# A nanobody on the helical surface of ribosomal protein L17

The nanobody covers a largely helical surface of 50S ribosomal protein L17, from a bacterium of the candidate phyla. Exposed leucines and a tyrosine lie beside a short loop and a charged stretch of lysines and glutamate. The structures here are models, so every effect on binding is a prediction rather than a measurement.

Target sequence: MSQRPKAPTFGRIKKRRESMVRNLVLSVILYEKVTTTITKAKAALPMLERLTHRAKTGDLAAKHYLMQRLFNNELLVKKLIKEIAPRYAKKTGGYLRVIKLKPRVGDNAALARIEYV

Starting nanobody: QVQLVESGGGLVQPGGSLRLSCAASGFTVSDYHLAWFRQAPGKEREGVSWLIGANGFTTYVDSVKDRFTISRHNANNTVYLQMNMLKPEDTAIYYCAAVGLSSLNFRRDGFDYWGQGTQVTVSS

In silico complex, binder last:
């Protein structure tokens, strides 16, 4: 949900957060299991669920939608359509889960693992 | 010293087959995204085949799908491209390329390591 008005000159925090979520989404498609902060994992989960659901049809319209949402990364779009989505042909949701992990020693960050089920 | 060395190119008739090899040294092929690119005379280098991720997901440009197969053999640290049903339009210098697993960019400018290339010529 990036429907906020365009920020003034100091809107870099919103653009940086969107870039972090974008990279996390691509990484989860590539590696299928990623450790990150709980905040980033929760932000990425709805997008990953929606993209995976849309990928199940596998038609040209789905490919165009996924290319737009996945920033023209055609290789990862192909992976989602051809490898990941077919595993979930009989499900209508719940393709991923977020698992809370113990905080890392040193920085005390709230960590989570987001992964395909 | 990271190095990629291609071999196996040559002259072949249309419909023939070649297997290209890319011997890697200075790194382990399983720790990298791997790809084959090709460059025809007067054209830009283009991606042909990719082996990406720790699971080794493979994909191809449409023009070589079902004719080319990328693989890696971890024991000899080598990447292969099996090319079947070769056509004159497959004539090019073929390059092996690698980039670390943290990369999400699989275009030409996303790869850090390149071999010298091996010539493949398909002519009647």
């Amino acid at each position: 949900m990036s429907q906020r008005p365009k920020a003034p000159t100091f809107g870099r925090i919103k653009k940086r957060r969107e870039s972090m979520v974008r990279n996390l989404v691509l990484s989860v498609i590539l590696y299928e299991k990623v450790t990150t902060t709980i905040t980033k994992a929760k932000a990425a989960l709805p997008m990953l669920e929606r993209l995976t659901h849309r990928a199940k049809t596998g038609d040209l319209a789905a490919k165009h939608y996924l290319m737009q949402r996945l920033f023209n990364n055609e290789l990862l779009v192909k992976k989602l359509i051809k490898e990941i989505a077919p595993r979930y042909a009989k499900k209508t949701g719940g393709y991923l889960r977020v698992i809370k992990l113990k905080p890392r020693v040193g920085d005390n960050a709230a960590l989570a693992r987001i992964e395909y089920v | 010293q990271v190095q990629l060395v291609e071999s196996g190119g040559g002259l072949v008739q249309p419909g023939g087959s070649l297997r290209l090899s890319c011997a890697a040294s200075g790194f382990t092929v399983s720790d990298y995204h791997l790809a084959w690119f090709r460059q025809a005379p007067g054209k830009e280098r283009e991606g042909v085949s990719w082996l990406i991720g720790a699971n080794g997901f493979t994909t191809y440009v449409d023009s070589v799908k079902d004719r080319f197969t990328i693989s890696r053999h971890n024991a000899n640290n080598t990447v292969y491209l099996q090319m079947n049903m070769l056509k004159p339009e497959d004539t090019a210098i073929y390059y092996c390329a690698a980039v670390g697993l943290s990369s999400l960019n699989f275009r030409r400018d996303g790869f850090d390591y390149w071999g010298q290339g091996t010539q493949v010529t398909v002519s009647s």

Numbering is sequential along each chain and follows no antibody scheme. Every mutation is in the binder, and each trial is built on and compared with the running best, initially the starting nanobody.

## CDR2 and CDR3 around target Leu75

Trial 1 makes p.Phe106Leu, and predicted affinity is much lower. The Phe106 ring in CDR3 rests against target Leu75 and Leu76, whereas the variant cannot be placed reliably. Leucine is also hydrophobic, but may lack the broad face needed to cover this patch.

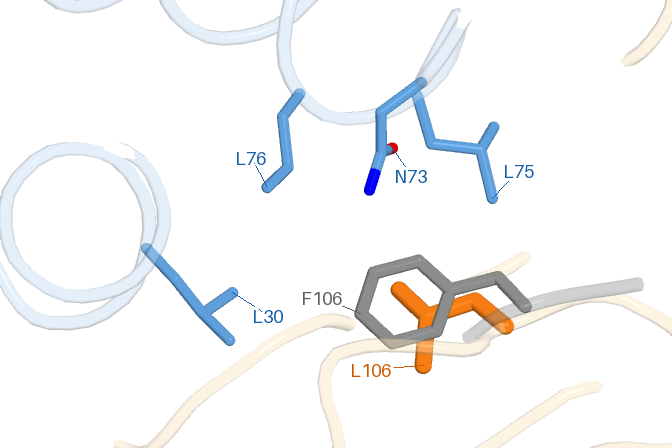
The p.Phe106Leu mutation near target Leu75 and Leu76, with the old side chain gray, the new one orange and target residues blue. Dashes in these pictures mark polar contacts in a single prediction; only those that persist from model to model count as bonds in the text.

Trial 2 combines p.Phe57Met + p.Phe106Tyr, giving much weaker predicted binding. Before the change, Phe57 in CDR2 lies along target Lys78, Lys79 and Glu83. Replacing that ring while adding a hydroxyl at binder position 106 leaves no dependable pose, and either mutation could be responsible.

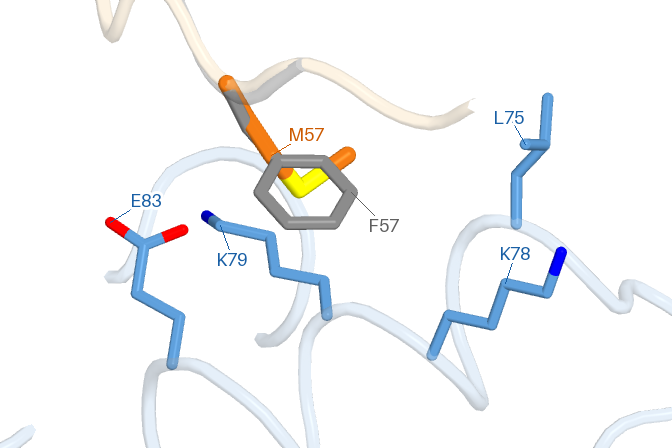
The p.Phe57Met mutation near target Lys78, Lys79 and Glu83, with the variant laid onto the earlier design's pose.

With p.Phe57Tyr + p.Thr59Leu in trial 3, predicted affinity is lower. Tyr57 hydrogen-bonds to target Lys79 and Glu83, Leu59 touches target Leu75 as threonine did, and binder Asp62 gains salt bridges to target Lys78 and Lys82. These contacts look favorable and do not explain the loss.

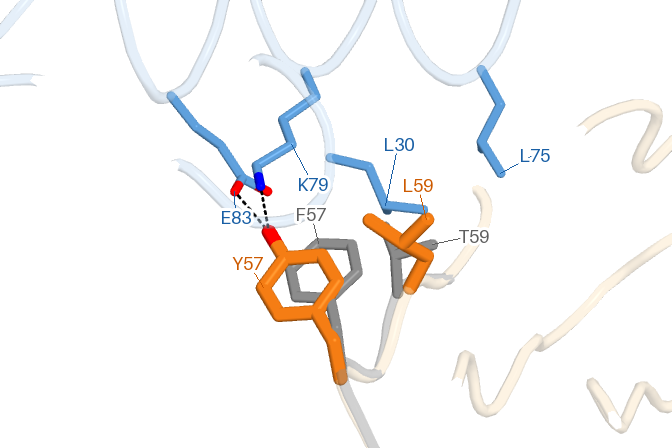
The p.Phe57Tyr + p.Thr59Leu pair near target Leu75, Lys79 and Glu83, with the old binder laid onto the new pose.

## From target Leu30 and Tyr31 to the charged stretch

Trial 4 introduces p.Gly53Ile and leaves predicted affinity about the same. Gly53 in CDR2 only grazes target Leu30 and Tyr31, and isoleucine finds no lasting contact. Binder His33 trades target Leu30 for Tyr31. The added bulk seems to have nothing to fill, and the mutation is not kept.

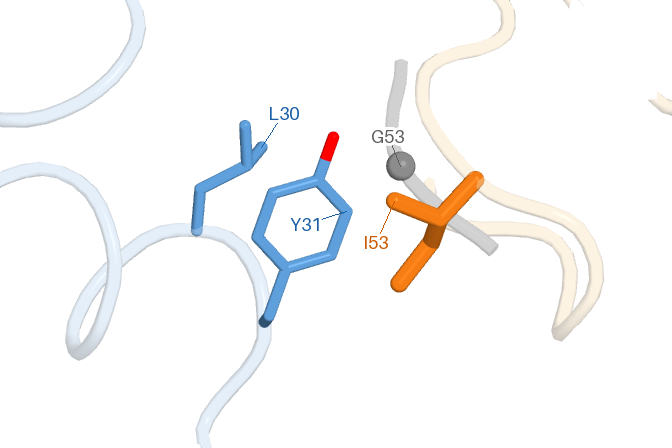
The p.Gly53Ile mutation beside target Leu30 and Tyr31.

In trial 5, p.Phe57Met alone weakens predicted binding. Methionine keeps contact with target Lys79 but loses Lys78 and Glu83. A flat ring probably covers the hydrocarbon stems of these charged residues better than a flexible chain does.

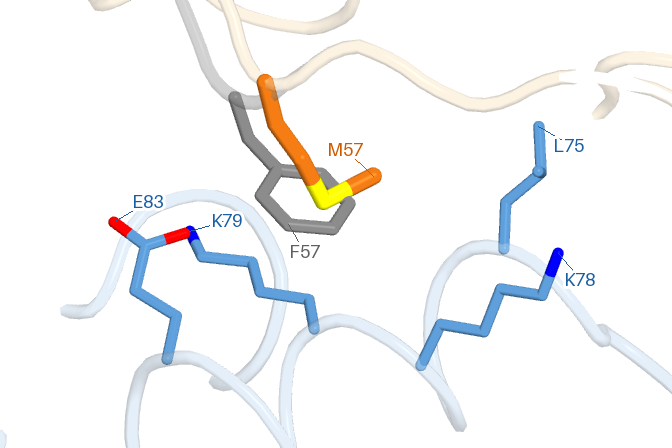
The p.Phe57Met mutation beside target Lys78, Lys79 and Glu83.

Trial 6 pairs p.Gly53Val + p.Leu104Tyr, and predicted affinity is lower. Val53 only brushes target Tyr31. In CDR3, Leu104 contacts target Asn23 and Leu26, while Tyr104 lies against Leu26, Ser27 and Leu30 and hydrogen-bonds to Ser27. Both keep a backbone hydrogen bond to target Asn73. The contacts offer no clear cause for the decline.

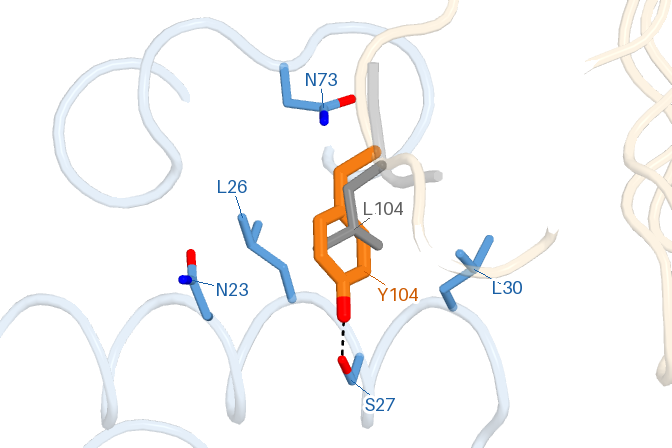
The p.Leu104Tyr mutation among target Asn23, Leu26, Ser27, Leu30 and Asn73.

Trial 7 makes p.Phe57Tyr alone; predicted binding is stronger, and this becomes the running best. The ring stays against target Lys79 and Glu83, though it leaves Lys78. Nearby, binder Ile52 and Ala54 settle against target Tyr31 and binder Asn55 hydrogen-bonds to the backbone of target Leu30, while binder His33 loses Leu30. The gain may come from better seating of CDR2 as a whole. It also points to Leu59 as the liability in trial 3.

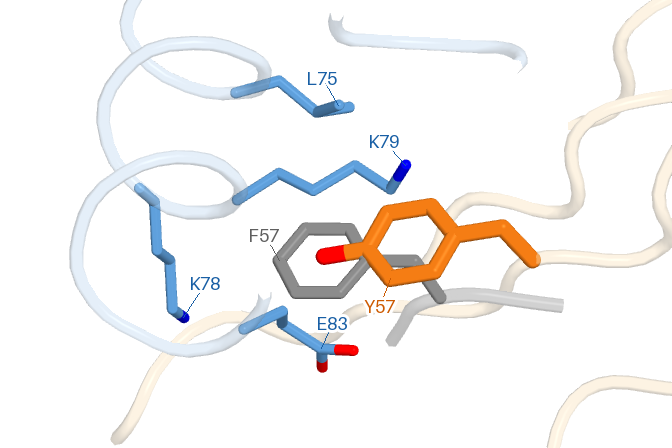
The p.Phe57Tyr mutation beside target Lys78, Lys79 and Glu83.

Trial 8 adds p.Leu104Tyr, and the higher predicted affinity makes it the running best. Tyrosine exchanges target Asn23 for Ser27, keeping Leu26 and the backbone bond to Asn73. Binder Tyr57 now reaches target Leu30 and hydrogen-bonds to Glu83. Binder Ala54 gains a backbone bond to target Tyr31, which loses its contacts with binder His33 and Ile52. The larger ring may help both loops settle. Trial 6 differed in having both Val53 and Phe57, so either could account for the contrast.

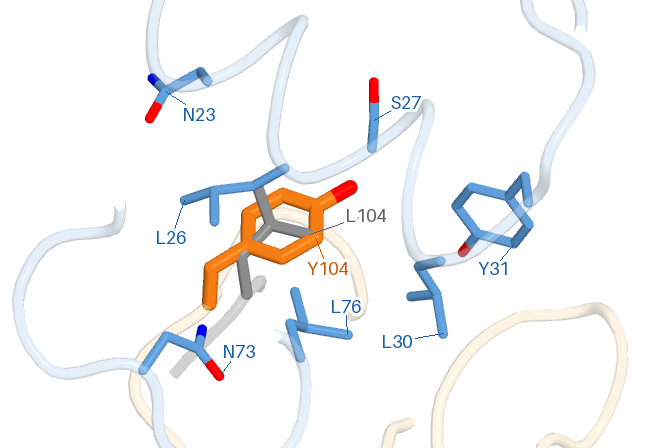
The p.Leu104Tyr mutation near target Asn23, Leu26, Ser27 and Asn73.

## Binder side chains around target Leu30 and Glu83

Predicted binding is much weaker with p.Tyr57Lys in trial 9. Tyr57 spans target Leu30, Lys79 and Glu83, and the lysine variant yields no trustworthy pose. Losing the ring and placing a positive charge near target Lys79 could both contribute.

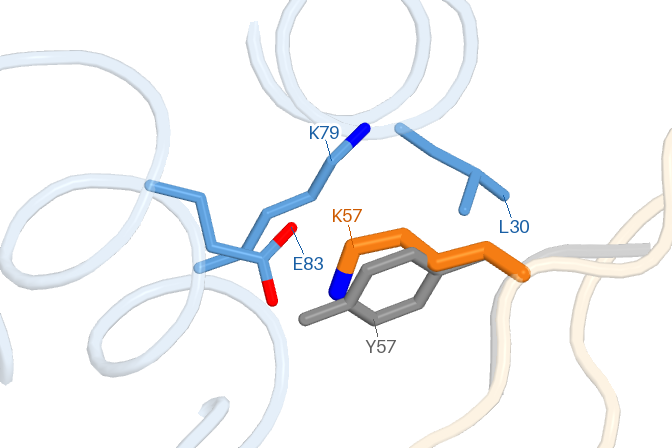
The p.Tyr57Lys mutation near target Leu30, Lys79 and Glu83, with the variant laid onto the earlier design's pose.

Trial 10 makes p.Asn55Ala + p.Tyr104Leu, and predicted affinity is much lower. Alanine loses Asn55's hydrogen bond to the target Leu30 backbone and its contact with Tyr31, while Leu104 returns to target Asn23 and Leu26. The pose shifts: binder His33 and Leu101 bond to target Tyr31, but binder Ala54 no longer does, and Tyr57 lets go of target Leu30 and its bond to Glu83. Trial 8 suggests that Leu104 costs something, but the share due to Ala55 is untested.

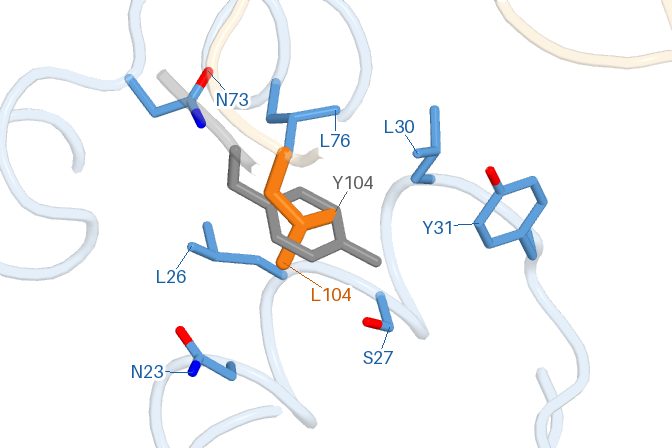
The p.Tyr104Leu mutation near target Asn23, Leu26, Ser27 and Asn73.

Trial 11, p.Tyr57Phe, also gives much weaker predicted binding. Removing just the hydroxyl leaves the ring against target Lys79 and Glu83, but without the Glu83 hydrogen bond or the Leu30 contact. Binder Ala54 and Asn55 lose their hydrogen bonds too, and binder Lys65 approaches the like-charged target Lys82. The hydroxyl therefore seems to help position the whole of CDR2.

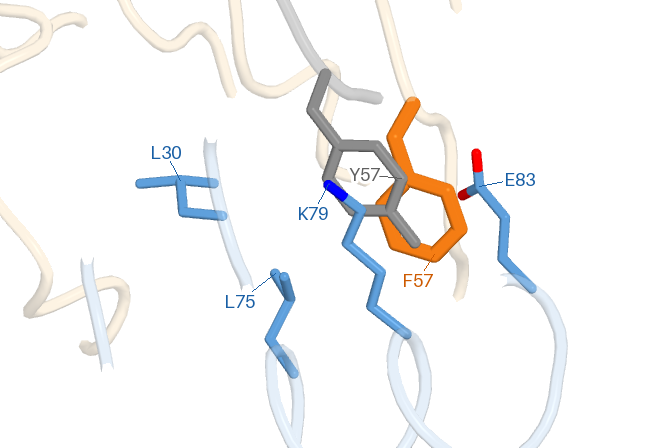
The p.Tyr57Phe mutation beside target Leu30, Lys79 and Glu83.

For p.Gly53Phe + p.Phe106Tyr in trial 12, predicted affinity is far lower, and no reliable pose emerges. Gly53 sits at the fringe of target Leu30 and Tyr31, while Phe106 nestles against target Asn73, Leu75 and Leu76. A new ring could crowd the first site, or a hydroxyl could be awkward to bury at the second. Tyr106 also appears in trial 2 but is never tested alone.

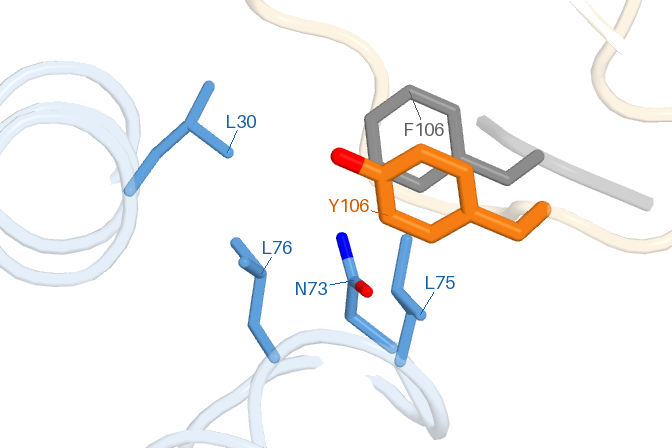
The p.Phe106Tyr mutation near target Asn73, Leu75 and Leu76.

Trial 13 changes CDR1 with p.His33Met, and predicted binding is much weaker. The variant has no convincing placement, although His33 makes only glancing contact with target Leu30. That contact does not explain so large a loss; histidine may instead support the neighboring loops.

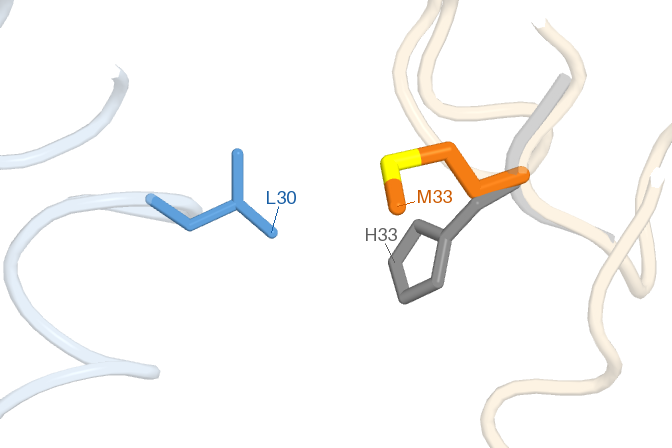
The p.His33Met mutation near target Leu30, with the variant laid onto the earlier design's pose.

## The CDR2 face and CDR3 beside the target's loop

Trial 14 combines p.Ile52Leu + p.Ala54Arg. Predicted affinity is higher, and both mutations join the running best. Leu52 rests on target Leu30 as isoleucine did, and Arg54 keeps alanine's backbone bond to target Tyr31. With the same contacts before and after, the gain is unexplained and cannot be credited to either mutation.

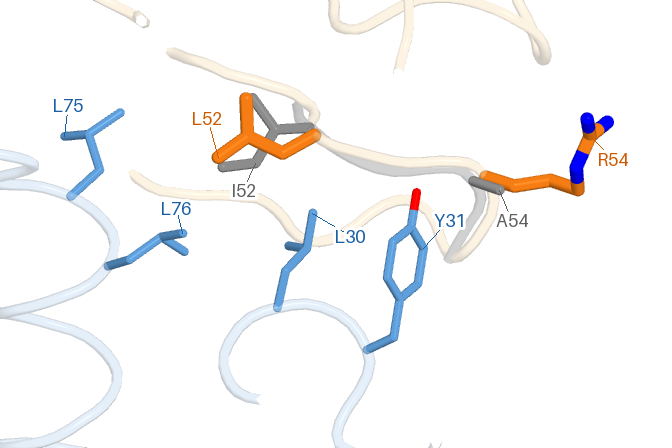
The p.Ile52Leu + p.Ala54Arg pair near target Leu30 and Tyr31.

Trial 15 applies p.Tyr57Lys to this design, and predicted binding is again much weaker. Lysine touches target Leu30 and Lys79 and replaces the hydrogen bond to Glu83 with a salt bridge. Binder Asp62 pairs with target Lys78 as binder Thr59 loses its hydrogen bond there, and binder Arg107 bonds to the target Asn72 backbone. Exposed salt bridges compete with water, and these apparently cannot make up for a rigid ring with a well-placed hydroxyl.

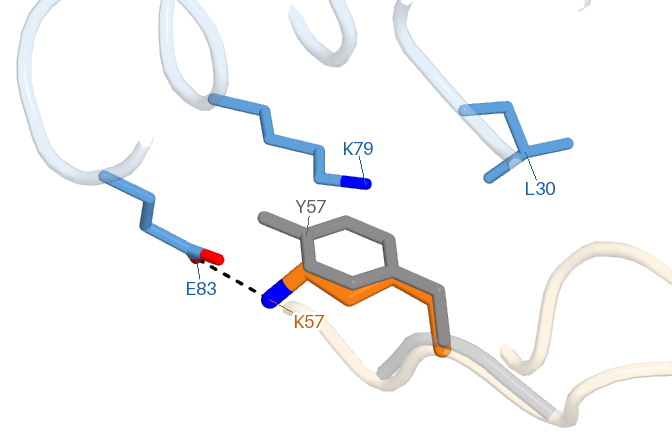
The p.Tyr57Lys mutation beside target Leu30, Lys79 and Glu83.

Predicted affinity is essentially unchanged by p.Arg107Leu in trial 16. Arg107 in CDR3 only skims target Phe71 and Asn72, and leucine makes no persistent contact. The position appears peripheral, and the running best keeps arginine.

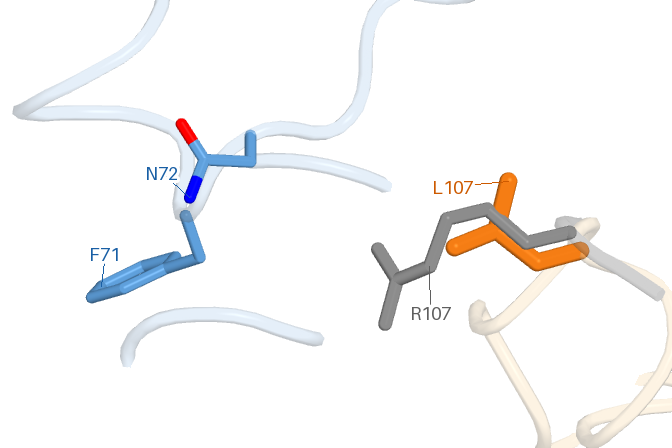
The p.Arg107Leu mutation near target Phe71 and Asn72.

Trial 17 makes p.Tyr104Gly, which lowers predicted affinity. Glycine preserves the backbone bond to target Asn73 but gives up the ring's contacts with Leu26, Ser27 and Leu76. Binder Arg107 gains a bond to the target Asn72 backbone, evidently too little to offset the lost packing and added flexibility.

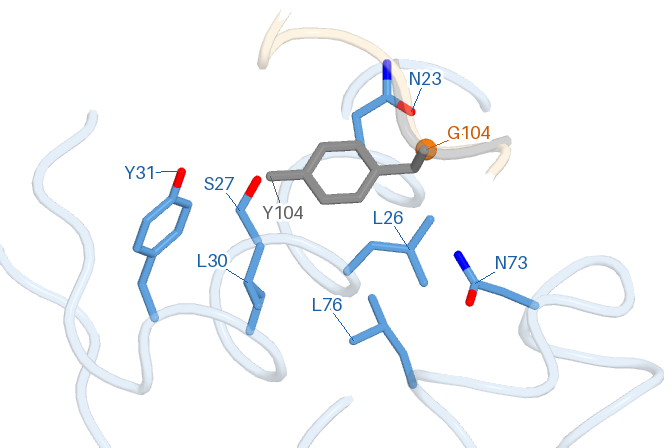
The p.Tyr104Gly mutation near target Leu26, Ser27, Asn73 and Leu76.

## The whole interface

The overall best is the design from trial 14, carrying p.Ile52Leu + p.Ala54Arg + p.Phe57Tyr + p.Leu104Tyr. Its interface is modeled with confidence, and its predicted binding is much stronger than that of the starting nanobody.

Final nanobody: QVQLVESGGGLVQPGGSLRLSCAASGFTVSDYHLAWFRQAPGKEREGVSWLLGRNGYTTYVDSVKDRFTISRHNANNTVYLQMNMLKPEDTAIYYCAAVGLSSYNFRRDGFDYWGQGTQVTVSS

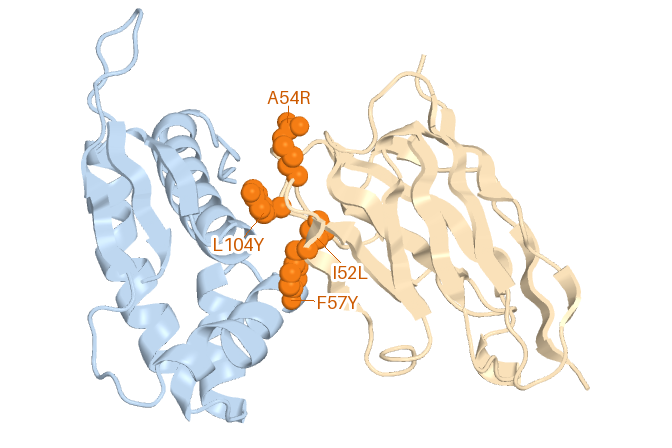
The final complex, with the target pale blue, the binder pale orange and side chains that differ from the start as orange spheres.

The predictions favor aromatic rings at three binder positions. Tyr57 spans target Leu30, Lys79 and Glu83, with its hydroxyl suited to bonding with Glu83. Tyr104, in the company of Tyr57, covers target Leu26, Ser27 and Leu76 while its backbone holds Asn73. Phe106 provides a nonpolar face for target Leu75 and Leu76.

Around these rings, the favored design sets hydrophobic Trp50 and Leu52 against target Leu75 and Leu30, respectively. Small polar side chains supply hydrogen bonds, from binder Asn55 to the target Leu30 backbone and from binder Thr59 to target Lys78. Backbone bonds link binder Arg54 to target Tyr31 and binder Tyr60 to target Lys78.

The predictions argue for keeping binder His33 and against replacing any of the three rings with a nonaromatic residue, removing the Tyr57 hydroxyl or putting leucine at position 59. Tyr106 is suspect, and neither bulk at position 53 nor leucine at 107 shows a benefit. Above all, they favor close ring packing supported by hydrogen bonds over extra salt bridges to the target's charged stretch.